# Designing an antibody Fv against a phage protein

The target is a phage protein: MQVIKIEYEVTDHKLGGNYHFTEIAANVDAAVAYLEKNFTGLVDVTTDTVDYSDNPPVRVYHHTKERVDEDGDWDYPRETKIELYFEEVIE

The starting Fv, with heavy chain (HC) and light chain (LC) each numbered sequentially, is: VH: QVQLQQPGADLVRPGVSVKLSCKASGYTFTDQHINWVKQRPGQGLEWIGMINPQTGKSRLSQKFKDKATLTVDKSSSTAYMQLSSPTSEDSAVYYCAREDIITESLDYWGQGTLVTVSA VL: DIVLTQSPASLTVSLGQRATISCRASKSLTSGGSTYLEWYQQKPGQPPKLLIYRASVLDSGIPARFSGSGSRTDFTLTINPVEADDVATYYCQQDASFPVTFGGGTKLEIK

In silico complex, binder last:
């Protein structure tokens, strides 16, 4: 049985830290619908992503929160990468 | 079940620093941030600051820069806020809240600690 | 600091009616295709509860009768239909710019 593993990676340049999360969806369409419902501003970068592994991601999304504050100081970004993978589940 | 445990009340003498605790459970403490919020009786919400338990780095609003200090203890999954030199203006409920690192929303809140600063 | 102005300060509606709460930001909260505005509900003696994040995304477990809309500087929380359980104060909050700020609150009552 094949499912979709949703892998999240968040890098916070403001307070530091790197974060990884995983969720499971029934199929690609369900994963995409979930992401569209629960997130805004995701950019699909699948065609721009180079992956040489034996199981490359089906989809790759990026989001960057960045801005310059009212004083002109650089406000360090928070970057989110989301990757969808086919995953085999033992029945 | 995500929980942020705070003591219900703390009676504080003016000028005697107090350290408020926020014990997290039901999730990996270092995977999310902790924010602190002040609410005076019958008033609105005021953001104090945030801390990343993974790095120990914090950021405070300018108003609280010299009033509050944020720390964490990873081994006990506990966040702390110390109020220095309390006055009657510091009498309020103080909430800790978990910030979901992906959504950047305050998705779980403690019950709050009522701090009363009396003469 | 970004100022969030909520209106009205208090609102009285009948059960089953629509309640509409406004939040206006002094600066755009929209950046990079996302809008950094949250809505919270606070009942007396309780901590705030997250309802909506990124202006329009309903948090898990929140009834569909709550909805959020708006972009840039003008935002709306809609409760339709209003139920008895909705008696509370509602706050908007932004984290588009440091420091994080809250609106002044809107108290919802049922007549």

Every structure and reported effect rests on a computed prediction of the interface, not on measurement.

## The loop contacts on both chains

The first design, HC I102L/LC S97R, leaves computed binding about level with the starting Fv, which remains the template. In CDR-H3, Leu102 rests against target Tyr8, Phe21 and Phe39 just as isoleucine does, so this aromatic patch appears to accept either shape. In CDR-L3, Ser97 only grazes the target, as does the arginine replacing it.

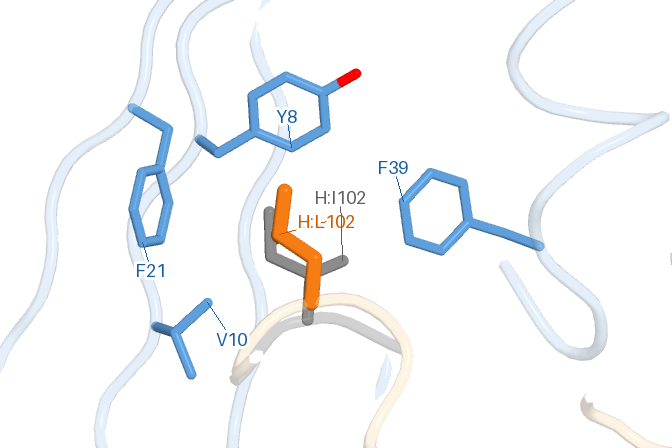
HC I102L with target Tyr8, Val10, Phe21 and Phe39; in close-ups, old side chains are gray, new ones orange and target residues blue. Dashes in these pictures mark polar contacts in a single prediction; the text goes by what most predictions agree on, which may be fewer bonds.

With LC S34V/V57T, computed binding goes down. In the template, Ser34 of CDR-L1 hydrogen-bonds to target Thr40, including its backbone, and to His63, while Val57 of CDR-L2 lies against target Asn38. The design has no reliable pose to inspect, but valine lacks the hydroxyl those bonds would need.

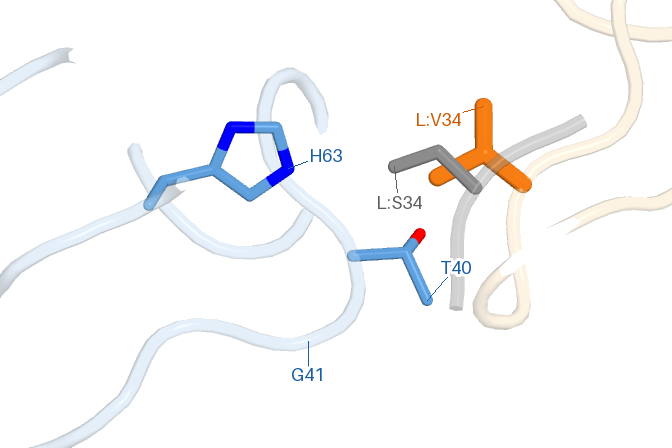
LC S34V with target Thr40, Gly41 and His63.

HC N52I/LC R54Q also lowers computed binding. Asn52 in CDR-H2 hydrogen-bonds to target Tyr19 and the backbone of Leu15 and Gly16, whereas isoleucine keeps only the packing on Leu15. In CDR-L2, Gln54 loses the arginine's bond to the target Thr40 backbone. Either loss of polar contact could be responsible.

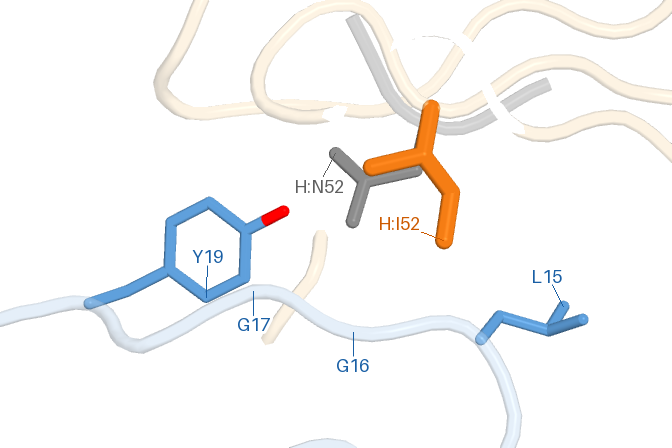
HC N52I with target Leu15, Gly16, Gly17 and Tyr19.

Computed binding goes down for LC S34L/V57I. Leu34 trades the serine's hydrogen bonds for packing against target Phe39 and Thr40, and Ile57 contacts target Lys37 instead of Asn38. Nonpolar contact seems a poor substitute for the bonds at LC 34, although position 57 may contribute.

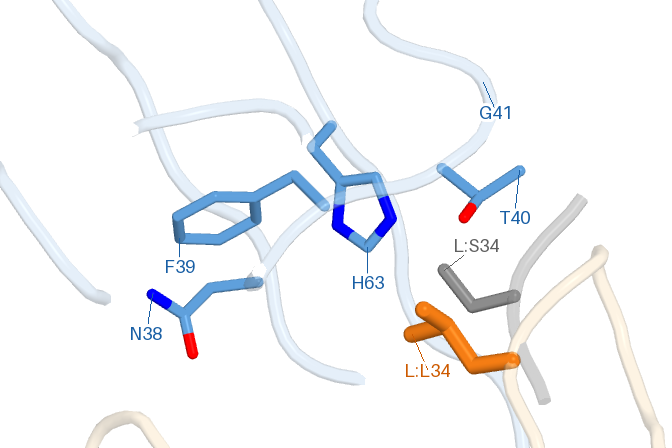
LC S34L with target Asn38, Phe39, Thr40, Gly41 and His63.

LC S34D/D95N leaves computed binding essentially unchanged, and the template stays. Unlike leucine, Asp34 preserves the hydrogen bonds to target Thr40 and His63, supporting a need for a polar group here. In CDR-L3, Asn95 gives up the aspartate's salt bridge and backbone hydrogen bond to target Lys65, so those contacts appear dispensable in this pairing.

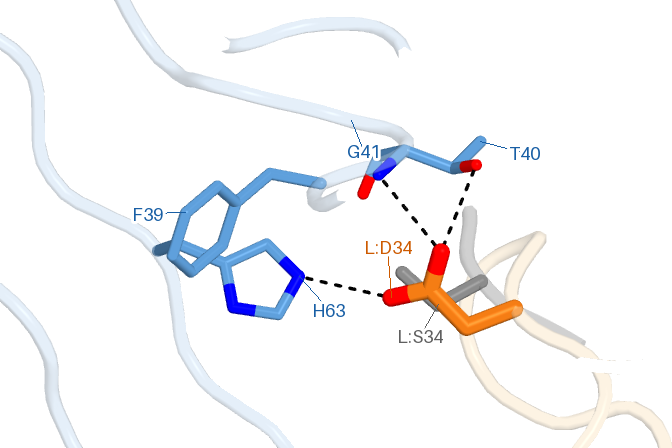
LC S34D with target Phe39, Thr40, Gly41 and His63.

## The charged patch and the interface rim

For HC E104R/LC G32L, computed binding goes down sharply, and no dependable pose emerges. The template's Glu104, in CDR-H3, forms salt bridges with target Lys65 and Arg78, while LC Gly32 merely brushes target Gly41. Arginine would put a positive charge between two others, making repulsion a plausible cause.

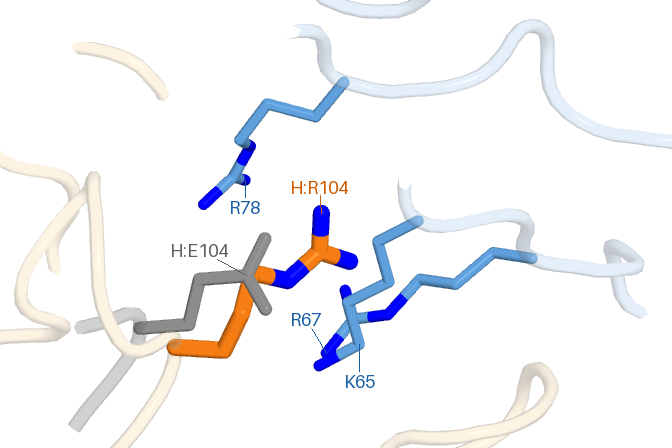
HC E104R with target Lys65, Arg67 and Arg78.

HC T30F/Q54V brings computed binding down. Thr30 in CDR-H1 sits at the fringe of target Tyr19. Gln54 in CDR-H2 lies against that ring and hydrogen-bonds to the target Asn18 backbone. Without a trustworthy pose, the added bulk at 30 cannot be separated from the shorter, nonpolar side chain at 54.

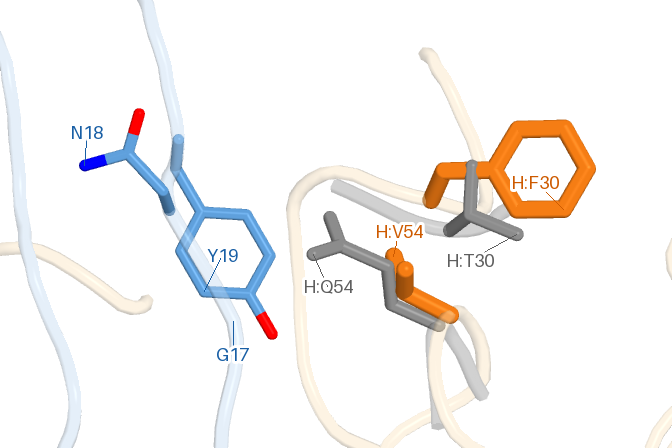
HC Q54V and T30F with target Gly17, Asn18 and Tyr19.

The design HC Q32L/LC S97H lowers computed binding too, and its pose is uncertain. Both original residues are peripheral, with HC Gln32 near target Tyr19 and Phe21 and LC Ser97 near target Arg67. These faint contacts do not explain the decline.

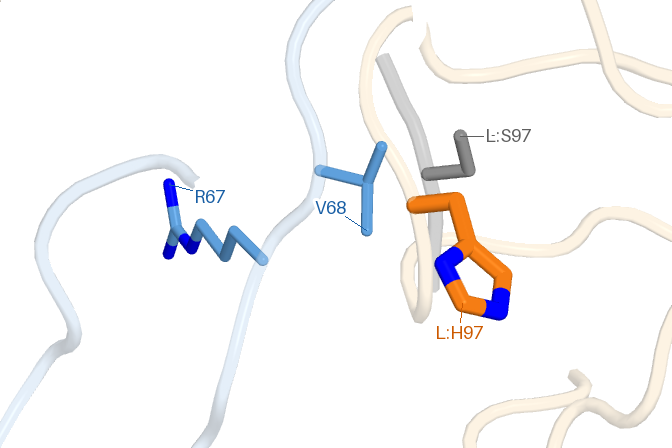
LC S97H with target Arg67 and Val68.

Computed binding holds steady with HC T55K/LC Y36E, which is not carried forward. In CDR-H2, Lys55 stays against target Gly16 but loses the threonine's hydrogen bond to the Leu15 backbone. In CDR-L1, Glu36 exchanges the tyrosine's bond to target His63 for a salt bridge with Lys65. The gain and losses may offset one another.

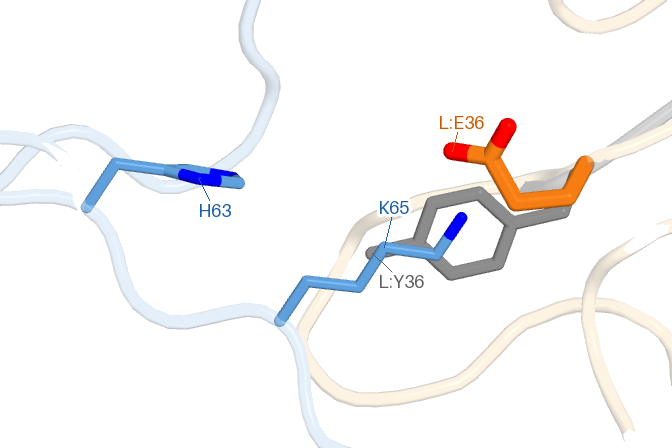
LC Y36E with target His63 and Lys65.

HC K57P/LC G32L makes little difference to computed binding, so the template is retained. Pro57 in CDR-H2 contacts target Leu15 as lysine does, and LC Leu32 stays on the margin, near target Gly41 and Thr64. Because G32L is tolerated here, HC E104R becomes the likelier cause of the steep fall when the two are paired.

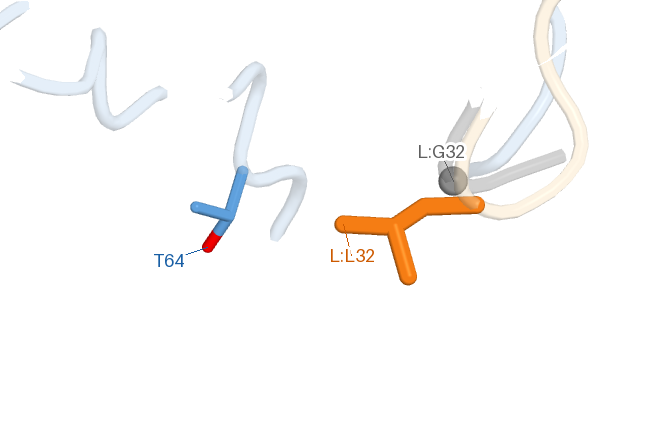
LC G32L with target Thr64.

With HC I51V/Q54E, computed binding is again about level. Position 51 hardly reaches target Leu15 with either side chain. Glu54 loses the bond to the target Asn18 backbone and most contact with Tyr19. Losing these contacts is therefore probably not enough to explain the decline with T30F/Q54V.

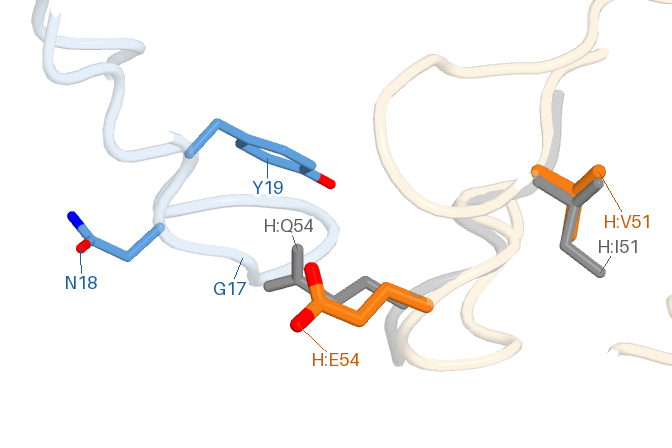
HC Q54E and I51V with target Gly17, Asn18 and Tyr19.

HC E104D/LC S34Y neither raises nor lowers computed binding appreciably, and the template stands. Asp104 keeps the salt bridges to target Lys65 and Arg78 and adds one to Arg67, suggesting that charge matters more than length. LC Tyr34 spreads over target Phe39, Thr40, His63 and Lys65, hydrogen-bonding to His63 and the Asn38 backbone. A large residue can apparently fit here while supplying a polar group.

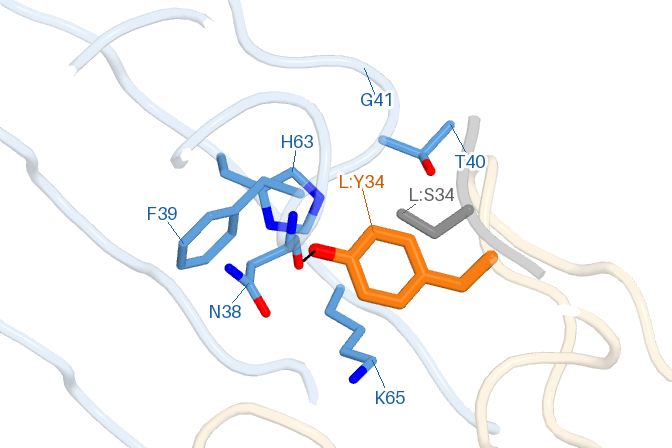
LC S34Y with target Asn38, Phe39, Thr40, Gly41, His63 and Lys65.

Under LC S34V/D95T, computed binding goes down steeply, leaving no credible pose. The substitutions remove both the hydroxyl that engages target Thr40 and His63 and the carboxylate that pairs with target Lys65. The tolerance of Asn95 points toward Val34, although threonine at 95 may carry its own cost.

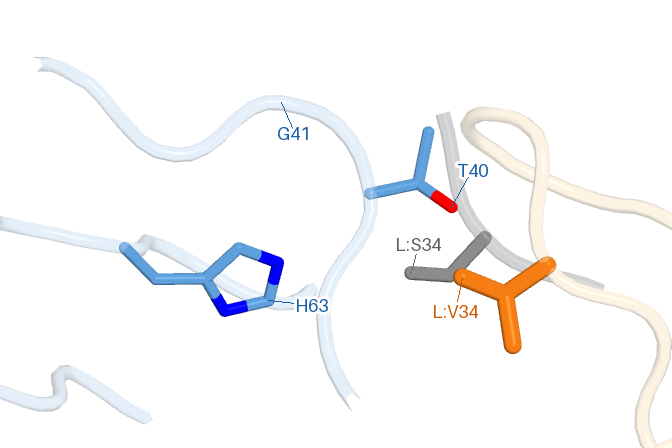
LC S34V with target Thr40, Gly41 and His63.

## The surfaces around target Leu15, Tyr19 and Thr40

With HC H33F/D100Y, computed binding goes up, and this design becomes the template. His33 in CDR-H1 touches target Leu15 and hydrogen-bonds to Tyr19. Phenylalanine gives up that bond and packs against both Leu15 and Asp12, so a larger nonpolar ring may fill the site better. In CDR-H3, Asp100 only skirts target Arg78 and Tyr100 makes no consistent contact, but neighboring HC Thr103 now meets target Phe39. An indirect effect on the loop is possible, so neither substitution earns sole credit.

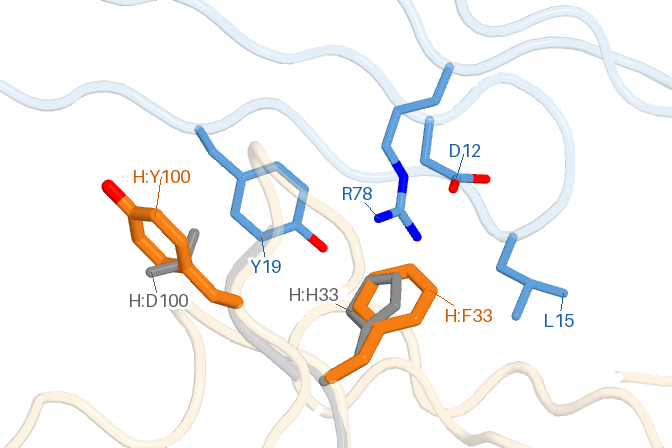
HC H33F and D100Y with target Asp12, Leu15, Tyr19 and Arg78.

On this template, HC T55D/LC G33K sends computed binding down. The pose shifts, and Asp55 loses the threonine's contacts with target Leu15 and Gly16. HC Asn52 and Gln54 also lose their bonds to the backbone of target Leu15 and Asn18, respectively. In CDR-L1, Lys33 presses on target Thr40, which glycine hardly reaches. Since lysine is tolerated at HC 55, the acidic charge there or the bulk at LC 33 is a likelier cause than loss of threonine alone.

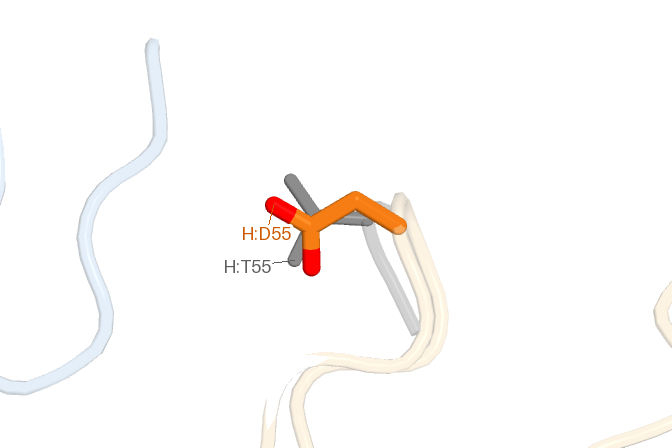
HC T55D, with the old binder laid onto the new pose and no target residue near enough to draw.

Computed binding goes up with HC I101V/LC R54H, making it the new template. In CDR-H3, Val101 retains the packing on target Val10, Tyr19 and Phe21 and the backbone hydrogen bond to Arg78, though it no longer packs against that arginine. LC His54 hydrogen-bonds to target Thr40, which Arg54 only grazes in the preceding template. HC Phe33 also gains contact with target Tyr19, and HC Ile102 with target Val10. The smaller valine may let the loops settle closer, but the histidine's bond could matter as much.

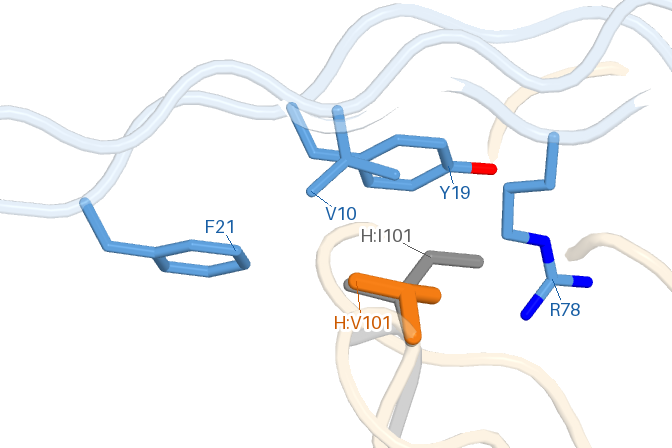
HC I101V with target Val10, Tyr19, Phe21 and Arg78.

HC F33Y/E104L makes computed binding go down heavily, with no reliable pose. The template's Phe33 sits among target Asp12, Leu15, Tyr19 and Arg78, where an added hydroxyl might not fit. Leu104 cannot form the glutamate's salt bridges to target Lys65, Arg67 and Arg78. Together with the arginine and aspartate designs, this suggests that HC 104 needs an acid.

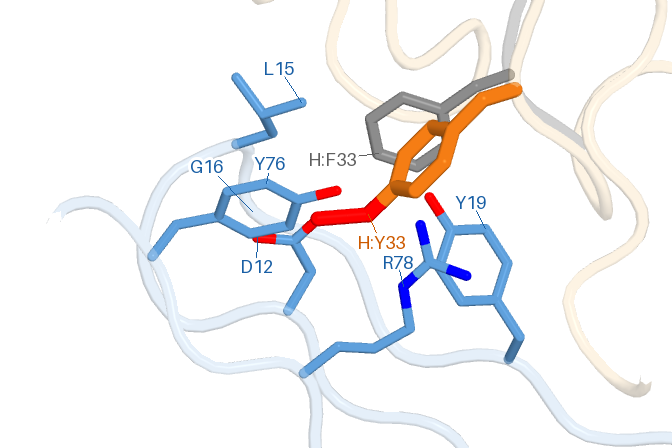
HC F33Y with target Asp12, Leu15, Gly16, Tyr19, Tyr76 and Arg78.

For LC G33S/S34V, computed binding goes down by a wide margin. Ser33 adds packing on target Thr40 and a hydrogen bond to its backbone, but Val34 loses the bonds to target Thr40 and His63 and rests on Lys65 instead. The new bond next door does not appear to compensate, although replacing the flexible glycine may itself be costly.

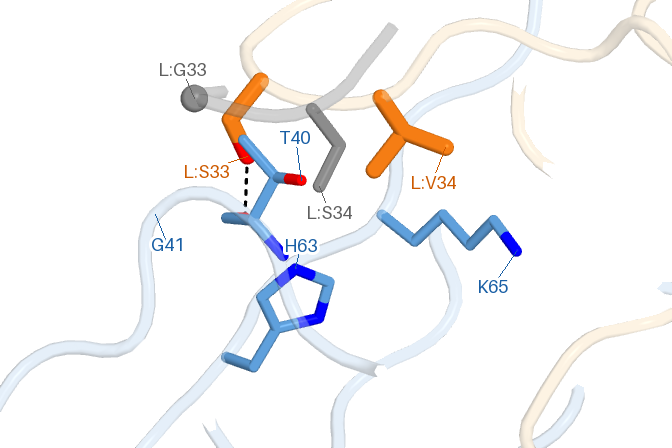
LC S34V and G33S with target Thr40, Gly41, His63 and Lys65.

## The interface as a whole

The best design carries HC H33F/D100Y/I101V and LC R54H. Its computed binding is far above that of the starting Fv, and its interface is predicted with moderate confidence.

Its sequence is: VH: QVQLQQPGADLVRPGVSVKLSCKASGYTFTDQFINWVKQRPGQGLEWIGMINPQTGKSRLSQKFKDKATLTVDKSSSTAYMQLSSPTSEDSAVYYCAREYVITESLDYWGQGTLVTVSA VL: DIVLTQSPASLTVSLGQRATISCRASKSLTSGGSTYLEWYQQKPGQPPKLLIYHASVLDSGIPARFSGSGSRTDFTLTINPVEADDVATYYCQQDASFPVTFGGGTKLEIK

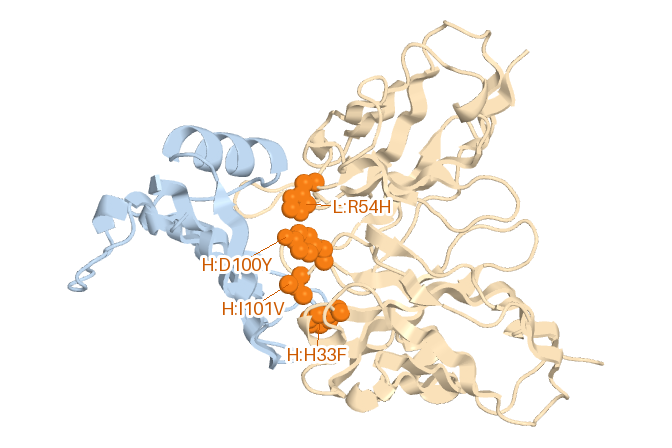
The final complex, with the target pale blue, the binder pale orange and side chains that differ from the start as orange spheres.

The predictions favor nonpolar side chains over the target's hydrophobic surface: phenylalanine at HC 33 against Leu15 and Tyr19, valine at HC 101 against Val10, Tyr19 and Phe21, and isoleucine or leucine at HC 102 against Tyr8, Phe21 and Phe39. They also favor HC Tyr100 and LC His54, the latter bonding to target Thr40. Because the gains come in pairs, each substitution's share is unresolved.

Around this core, the favored contacts are polar. HC 104 calls for glutamate or aspartate facing target Lys65, Arg67 and Arg78. LC 34 calls for a side chain that can hydrogen-bond near target Thr40 and His63, with serine, aspartate and tyrosine all accommodated. HC Asn52 is worth keeping for its bonds to target Tyr19 and the Leu15–Gly16 backbone.

The predictions argue most consistently against valine or leucine at LC 34 and arginine or leucine at HC 104. More tentatively, they discourage replacing LC Gly33, since both designs that do so lower computed binding.